# Side-chain replacements in a minibinder against a Stage 0 sporulation protein A homolog

The target was the Stage 0 sporulation protein A homolog from Eubacteriales.

Target sequence: MRNIIIISKNDELKRQLTSILTCTGYPHIYSSYDCMKTLSLVYRLNPKLIIIDMELPSIIFNDLLKLFSQPMKKIMLFIAPHSDVDANILILIKKGYSHFVIHPITEQLLINQVKEIMDQDNS

Starting binder sequence: QKEAMIAIWRRIERLYQLRRELERERRRGGGRSRRRAERLEREIAEVKAVIDRQFEELERAMRAA

Predicted structure:
Amino acid sequence: MRNIIIISKNDELKRQLTSILTCTGYPHIYSSYDCMKTLSLVYRLNPKLIIIDMELPSIIFNDLLKLFSQPMKKIMLFIAPHSDVDANILILIKKGYSHFVIHPITEQLLINQVKEIMDQDNS
Amino acid sequence: QKEAMIAIWRRIERLYQLRRELERERRRGGGRSRRRAERLEREIAEVKAVIDRQFEELERAMRAA
């Protein structure tokens, strides 16, 4: 089961991501923007991909980042705004995160990153 | 409450690590690999039991607040 968790408060983004992912063959999609629900979903579902909206409120986003560590960083994909967030992307790269899609989202850009993560040998 | 969530997360990370190690041992096969896999299965069960208790404790703390 290849479960995907989307962490975002943006309903339009969630609909866009869900549509693209479902049409590409990833129908098991769950959403959250809350640390407690995210913990519960990760524990219950053992996800293969976690998509994180970088436009989450700063407090929520930073709390989520404090939770994540090395084993989980490889399955995380960040959706970045097309703005000053480029500096924030570099900070995340230094912390060991490696998968990003920058707005505006295209199907090709998203699916390239998703397949890269899903095709990794997670050994 | 944040400290409790971080503690749960650390146990979830351990669980992911153990699951990956178990999968690797099952692919190898053999007698020594079977014994290691059995130890990993027991450790996974123990970690899950701890996580279940930690969630119960956190939920109680949230209700009390």

All structures and binding changes described here were computed, and none was checked by measurement.

## Design 1: Ile8Gln

In the binder's first helix, Ile8 rested against target Leu39. Its replacement with glutamine was predicted to diminish binding, so the starting sequence remained the working design. No reliable pose emerged, but a polar amide was probably a poor partner for leucine.

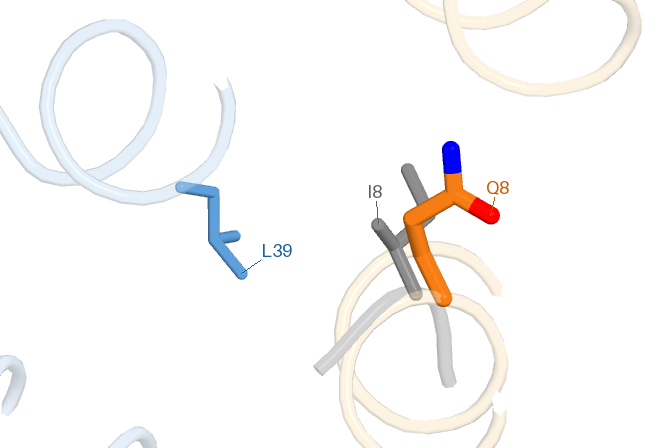
Ile8Gln beside target Leu39, with the old side chain gray, the new one orange and the target blue. Only one of the repeated predictions is pictured each time, with dashes for its possible hydrogen bonds; a bond that most other predictions lack is treated as absent in the text.

## Design 2: Arg19Gln

Arg19, further along the first helix, lay against target Asn46. With glutamine there, predicted affinity was lower. Gln19 only grazed Asn46, suggesting that arginine's reach mattered.

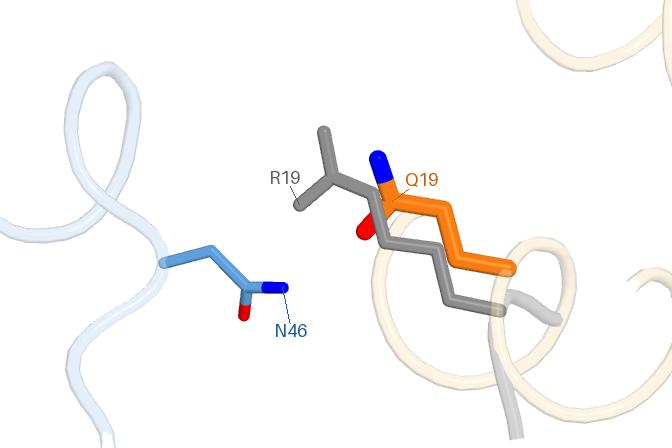
Arg19Gln near target Asn46.

## Design 3: Arg10Trp and Arg19His

Two first-helix arginines were replaced: Arg10, which had no lasting target contact, and Arg19, which touched target Asn46. The result was a predicted loss, with the binder's placement uncertain. Histidine may have been too short, although the tryptophan could also have contributed.

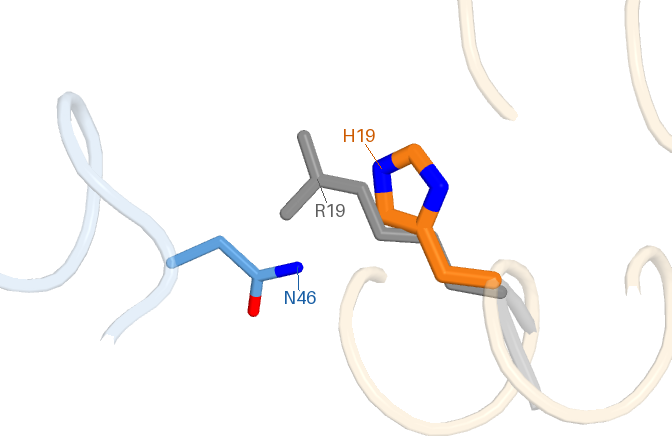
Arg19His near target Asn46.

## Design 4: Phe55His

Phe55, in the binder's second helix, covered target Met36, Leu39, Ser40 and Tyr43. Histidine was predicted to be severely damaging. The complex could not be modelled confidently, but a smaller, more polar ring likely suited this mostly hydrophobic patch poorly.

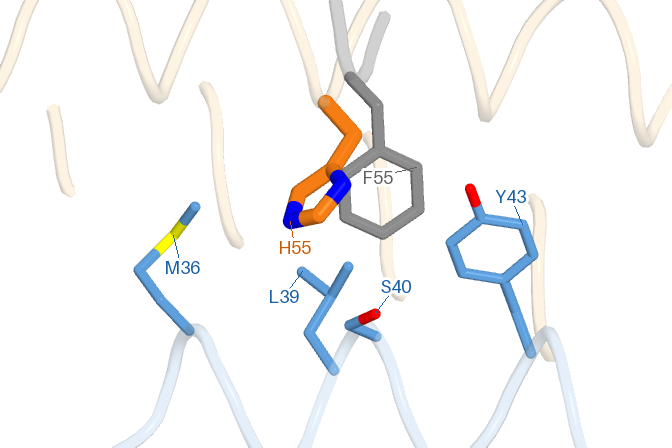
Phe55His with target Met36, Leu39, Ser40 and Tyr43.

## Design 5: Trp9Phe and Ile12Asp

In the first helix, Trp9 touched target Leu39, Val42, Leu67, Phe68 and Met72 and hydrogen-bonded to the Leu67 backbone. Ile12 met target Leu39 and Tyr43. Replacing both brought a large predicted loss and no dependable pose. Burying aspartate's charge against hydrophobic residues was a plausible cause, though the two effects were not separated.

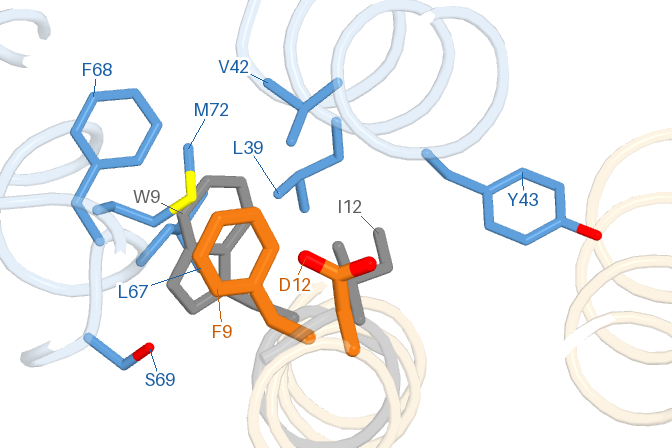
Trp9Phe and Ile12Asp among target Leu39, Val42, Tyr43, Leu67, Phe68 and Met72.

## Design 6: Tyr16Trp and Arg19Pro

Tyr16 of the first helix hydrogen-bonded to target Asn46 and leaned on Met72, while binder Arg19 also touched Asn46. Predicted affinity was much lower with this pair, and the binding geometry was unresolved. Proline may have disrupted the helix, or tryptophan may have crowded the site.

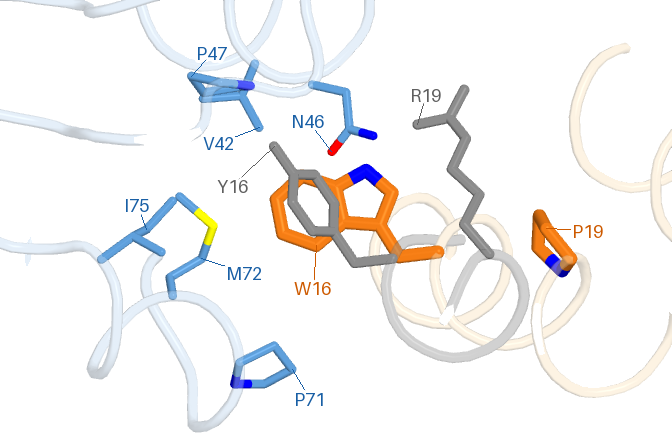
Tyr16Trp and Arg19Pro near target Val42, Asn46, Pro71 and Met72.

## Design 7: Phe55Leu and Leu58Gln

Both positions lay in the second helix, where Phe55 spanned target Met36, Leu39, Ser40 and Tyr43, and Leu58 touched Met36. The replacements were predicted to diminish binding. Leu55 reached only Leu39 and Tyr43, Gln58 still met Met36, and binder Lys2 now sat near the like charge of target Lys66. Reduced hydrophobic coverage was a likely explanation.

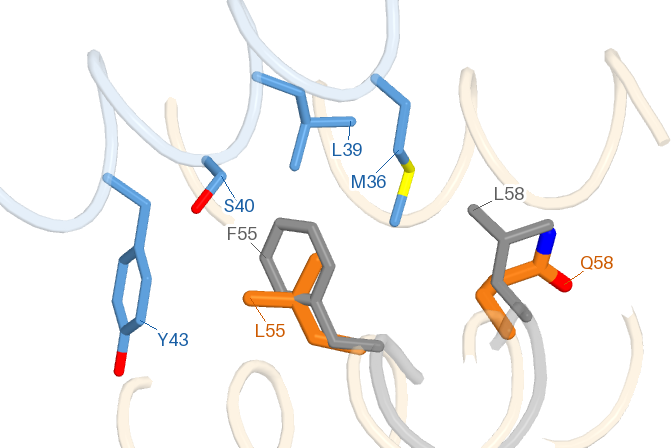
Phe55Leu and Leu58Gln facing target Met36, Leu39, Ser40 and Tyr43.

## Design 8: Ile12Phe

Ile12 sat in the first helix against target Leu39 and Tyr43. Phenylalanine produced a large predicted loss. No trustworthy pose was available, but since the side chain stayed hydrophobic, its bulk or shape was the probable fault.

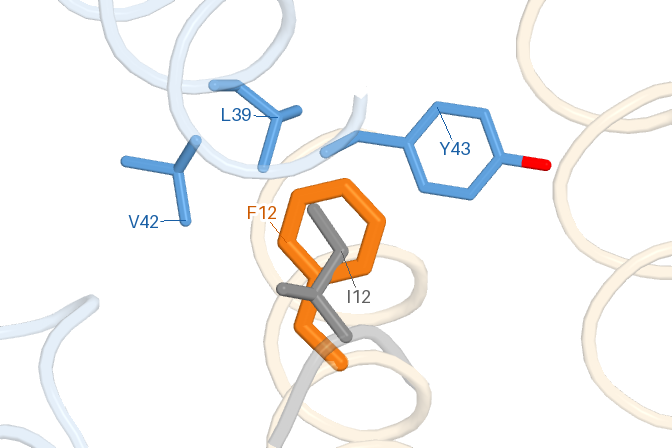
Ile12Phe beside target Leu39, Val42 and Tyr43.

## Design 9: Tyr16Leu

Leucine replaced the first-helix tyrosine that bridged target Asn46 and Met72. This was predicted to be damaging, and the binder's position became uncertain. Losing the ring and its hydrogen-bonding hydroxyl may both have mattered.

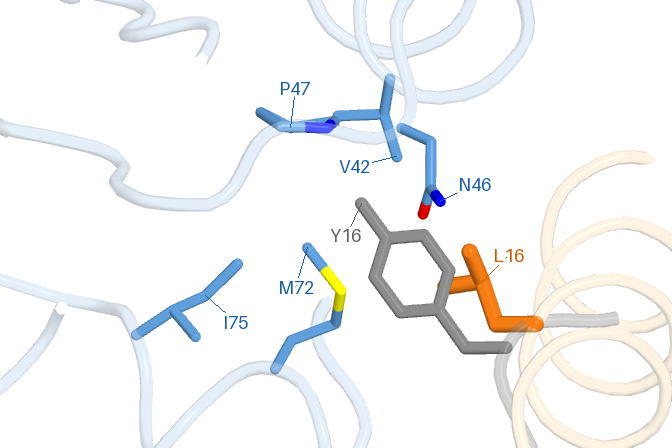
Tyr16Leu near target Val42, Asn46 and Met72.

## Design 10: Met5Ile and Asp52Phe

Met5 in the first helix nestled against target Cys35, Met36 and Leu39, and Asp52 in the second hydrogen-bonded to target Tyr43. Together the replacements were predicted to diminish binding sharply. Without a credible pose, either could be suspected: isoleucine lacks methionine's flexible reach, and phenylalanine could not keep the hydrogen bond.

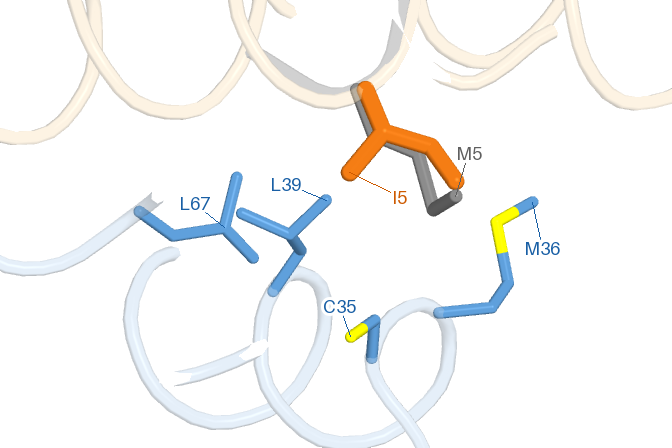
Met5Ile with target Cys35, Met36, Leu39 and Leu67.

## Design 11: Asp52Gln

Here only Asp52, the second-helix hydrogen-bond partner of target Tyr43, was changed. A predicted loss followed, with no well-defined complex. Glutamine can also form hydrogen bonds, so aspartate's shorter length or negative charge may have been important.

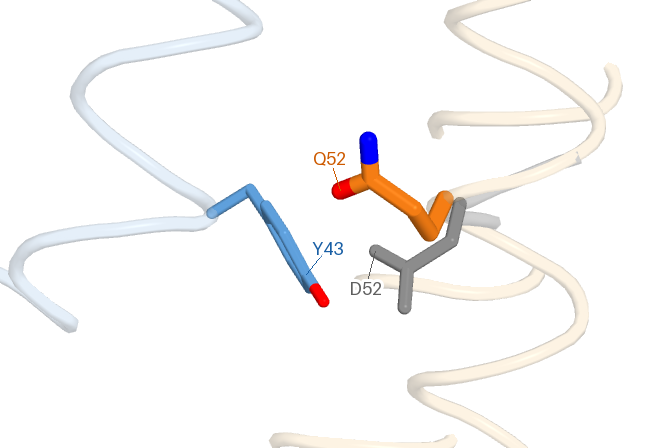
Asp52Gln beside target Tyr43.

## Design 12: Lys2Leu and Glu13Ile

In the first helix, Lys2 formed a salt bridge with target Asp63, and Glu13 touched and hydrogen-bonded to target Ser69. The pair was predicted to boost binding greatly and was carried forward as the working design.

Leu2 lay against Asp63, while Ile13 met Pro71 and Met72 in the target. Binder Tyr16 now rested on those same two residues, without its hydrogen bond to Asn46. Added hydrophobic packing may have outweighed the lost polar bonds and a new approach of like charges, binder Glu23 and target Asp121. Neither replacement could be credited alone.

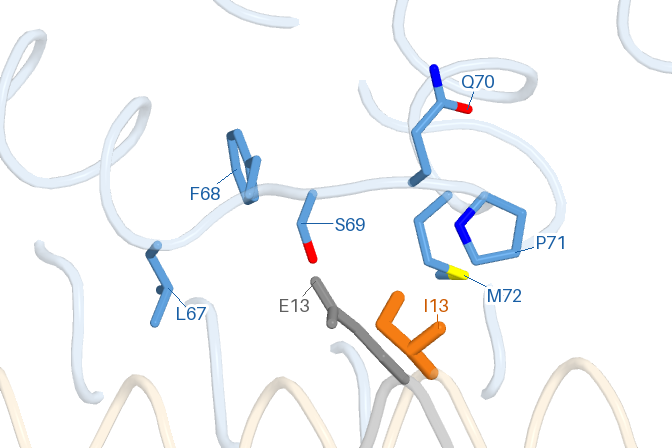
Glu13Ile beside the target stretch from Leu67 to Met72.

## Design 13: Ile8Arg and Arg20Lys

In the working design's first helix, Ile8 touched target Leu39, and Arg20 formed a salt bridge with target Asp121 while lying near the positively charged Lys74. These replacements were predicted to be highly damaging, and no convincing pose was found. Lysine preserved the charge at position 20, so suspicion fell mainly on putting a charge beside Leu39, in keeping with design 1.

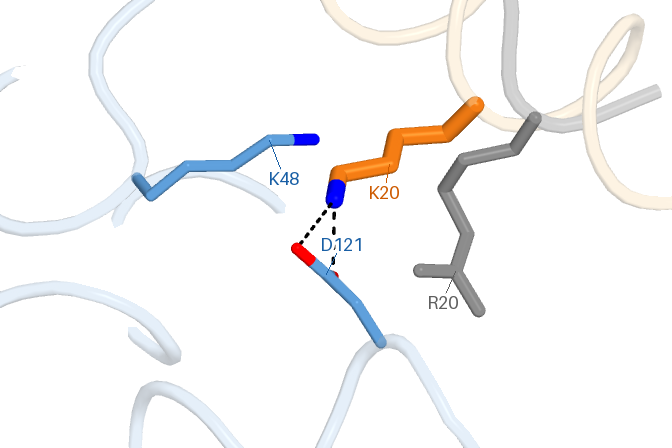
Arg20Lys near target Lys48 and Asp121.

## Design 14: Leu2Lys and Tyr16Phe

Leu2, against target Asp63, was returned to lysine, and Tyr16, against target Pro71 and Met72, lost its hydroxyl. Predicted affinity was far lower than for the working design.

Lys2 regained its salt bridge, and Phe16 touched target Val42, Asn46 and Met72. Binder Glu59 picked up target Met36, but Met5 lost it, and both Ile8 and Ile12 lost target Leu39. The first helix seemed to have shifted at the expense of hydrophobic packing, through either or both replacements.

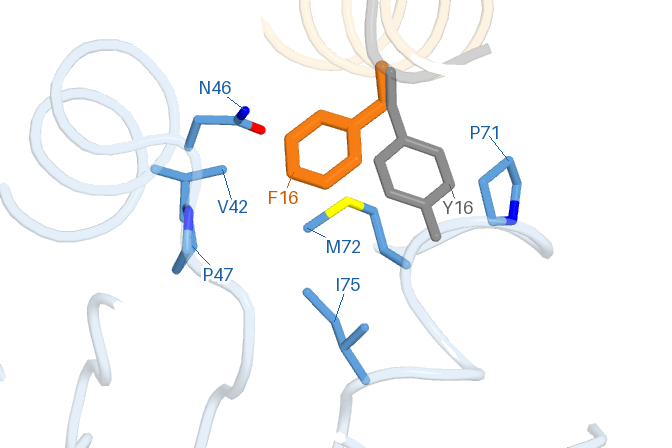
Tyr16Phe among target Val42, Asn46, Pro71 and Met72.

## Design 15: Tyr16Gln and Phe55Tyr

One ring in each helix was changed: Tyr16, on target Pro71 and Met72, and Phe55, on target Met36, Leu39, Ser40 and Tyr43. The outcome was a large predicted loss.

Gln16 hydrogen-bonded to Asn46 but left Pro71 and Met72. Tyr55 hydrogen-bonded to the Ser40 backbone but left Tyr43. Binder Ile13 and Arg19 also lost Met72 and Asn46, respectively. Apparently the new hydrogen bonds, and the separation of binder Glu23 from target Asp121, did not repay the lost packing.

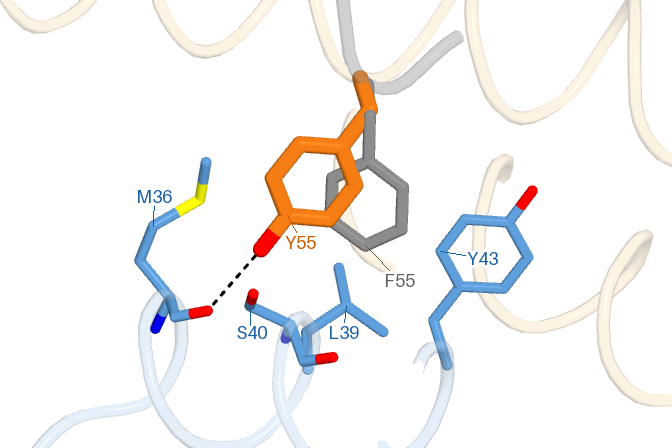
Phe55Tyr with target Met36, Leu39, Ser40 and Tyr43.

## Design 16: Trp9Ala

Trp9 of the first helix now touched target Leu39, Val42, Leu67, Phe68, Met72 and Met76 and hydrogen-bonded to the Leu67 backbone. Alanine was predicted to be advantageous, and this became the working design.

Ala9 touched only Leu67, and binder Ile13 traded target Pro71 for Ser69. These contacts did not explain the predicted gain, although removing a bulky ring might have let the helix settle more comfortably. The result also pointed toward Ile12Asp as the main problem in design 5.

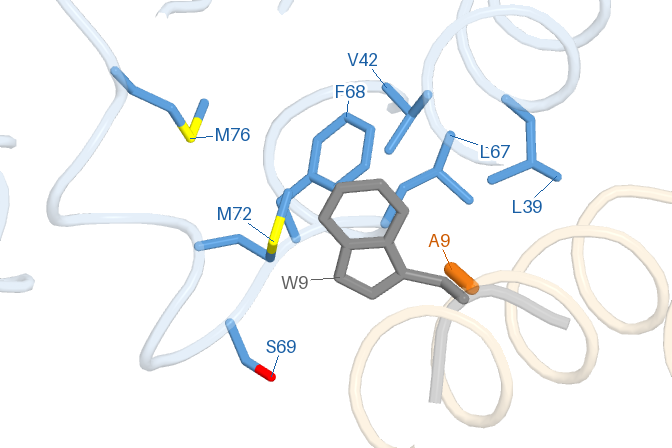
Trp9Ala among target Leu39, Val42, Leu67, Phe68, Met72 and Met76.

## Design 17: Glu3Pro and Arg20Ala

Neither Glu3 nor Arg20, both in the first helix, held a persistent target contact in the current working design. Their replacement was predicted to be tolerated, with no real change, and was not kept. The new residues also stayed clear of the target, though binder Tyr16 gained contact with target Asn46. Proline probably did little harm so near the start of the helix.

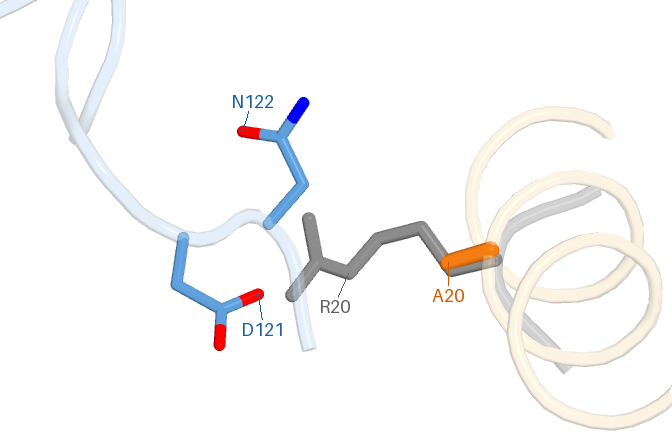
Arg20Ala near target Asp121 and Asn122.

## Design 18: Glu43Gln and Glu57Arg

These second-helix glutamates made no stable contact with the target. Predicted affinity was essentially unchanged, and the working design stayed as it was. Neither new side chain engaged the target, which likely explained why the altered charges mattered so little.

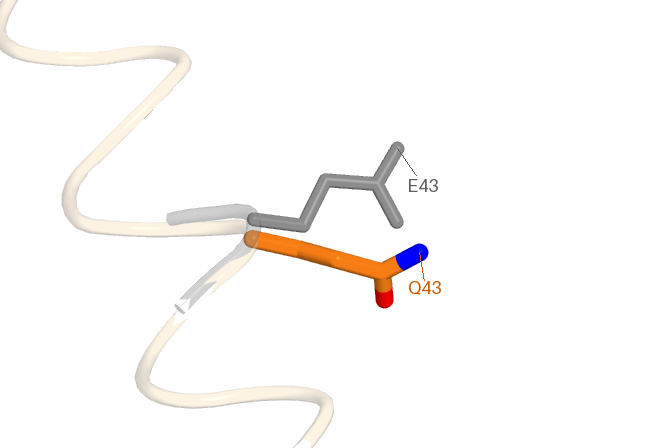
Glu43Gln, with no target residue close enough to draw.

## Design 19: Ser33Ala

Ser33, in the second helix, lay away from the target. Alanine left predicted binding about the same and was not adopted. It too made no contact, so the missing hydroxyl presumably had no interface role.

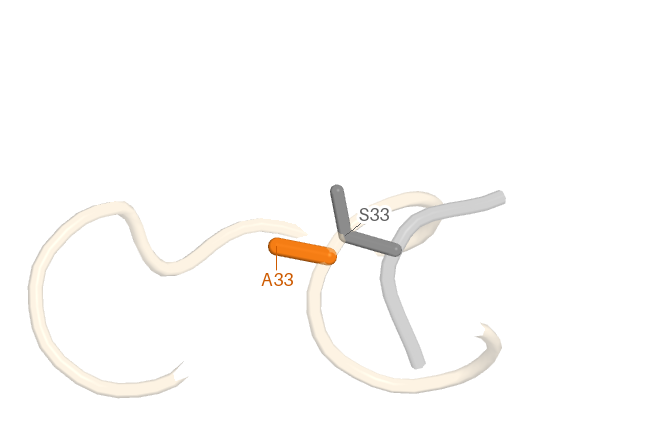
Ser33Ala, with no target residue near enough to show.

## The final design

The best overall was design 16, carrying Lys2Leu, Trp9Ala and Glu13Ile. Its interface was modelled with confidence, and its predicted affinity was much higher than that of the starting binder.

Final sequence: QLEAMIAIARRIIRLYQLRRELERERRRGGGRSRRRAERLEREIAEVKAVIDRQFEELERAMRAA

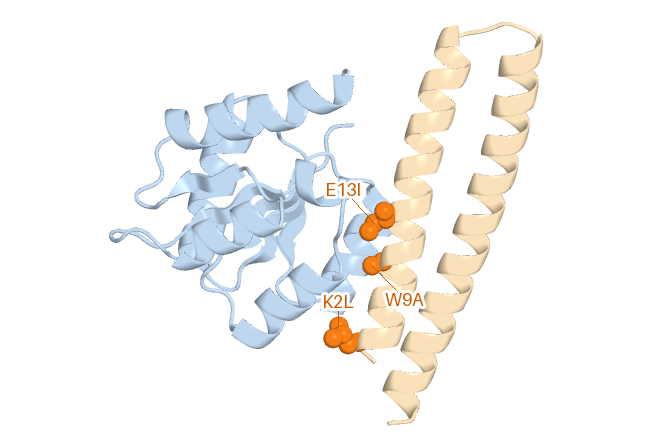
The whole final complex, with the target pale blue, the binder pale orange and the side chains that differ from the start as orange spheres.

## What the predictions favored

The interface centered on the target helix bearing Met36, Leu39 and Tyr43. The predictions favored covering it with closely fitted hydrophobic side chains: binder Met5, Ile8, Ile12 and Phe55, flanked by Leu15, Ile51 and Leu58. Target Tyr43 also made hydrogen bonds with the backbone of binder Lys48 and with Asp52, where aspartate was preferred to glutamine.

Along the target surface from Asp63 to Met72, the predictions favored Leu2 and Ile13 as a pair, a small alanine at position 9, and tyrosine at 16 against Pro71 and Met72. A long arginine at binder position 19 suited target Asn46.

The changes to avoid were polar or charged side chains at binder positions 8 and 12, a bulky ring at 12, a smaller or more polar residue at 55, and probably proline in mid-helix. Some of these lessons rested on paired replacements. Overall, well-fitted hydrophobic packing appeared to count for more in predicted binding than extra hydrogen bonds or salt bridges.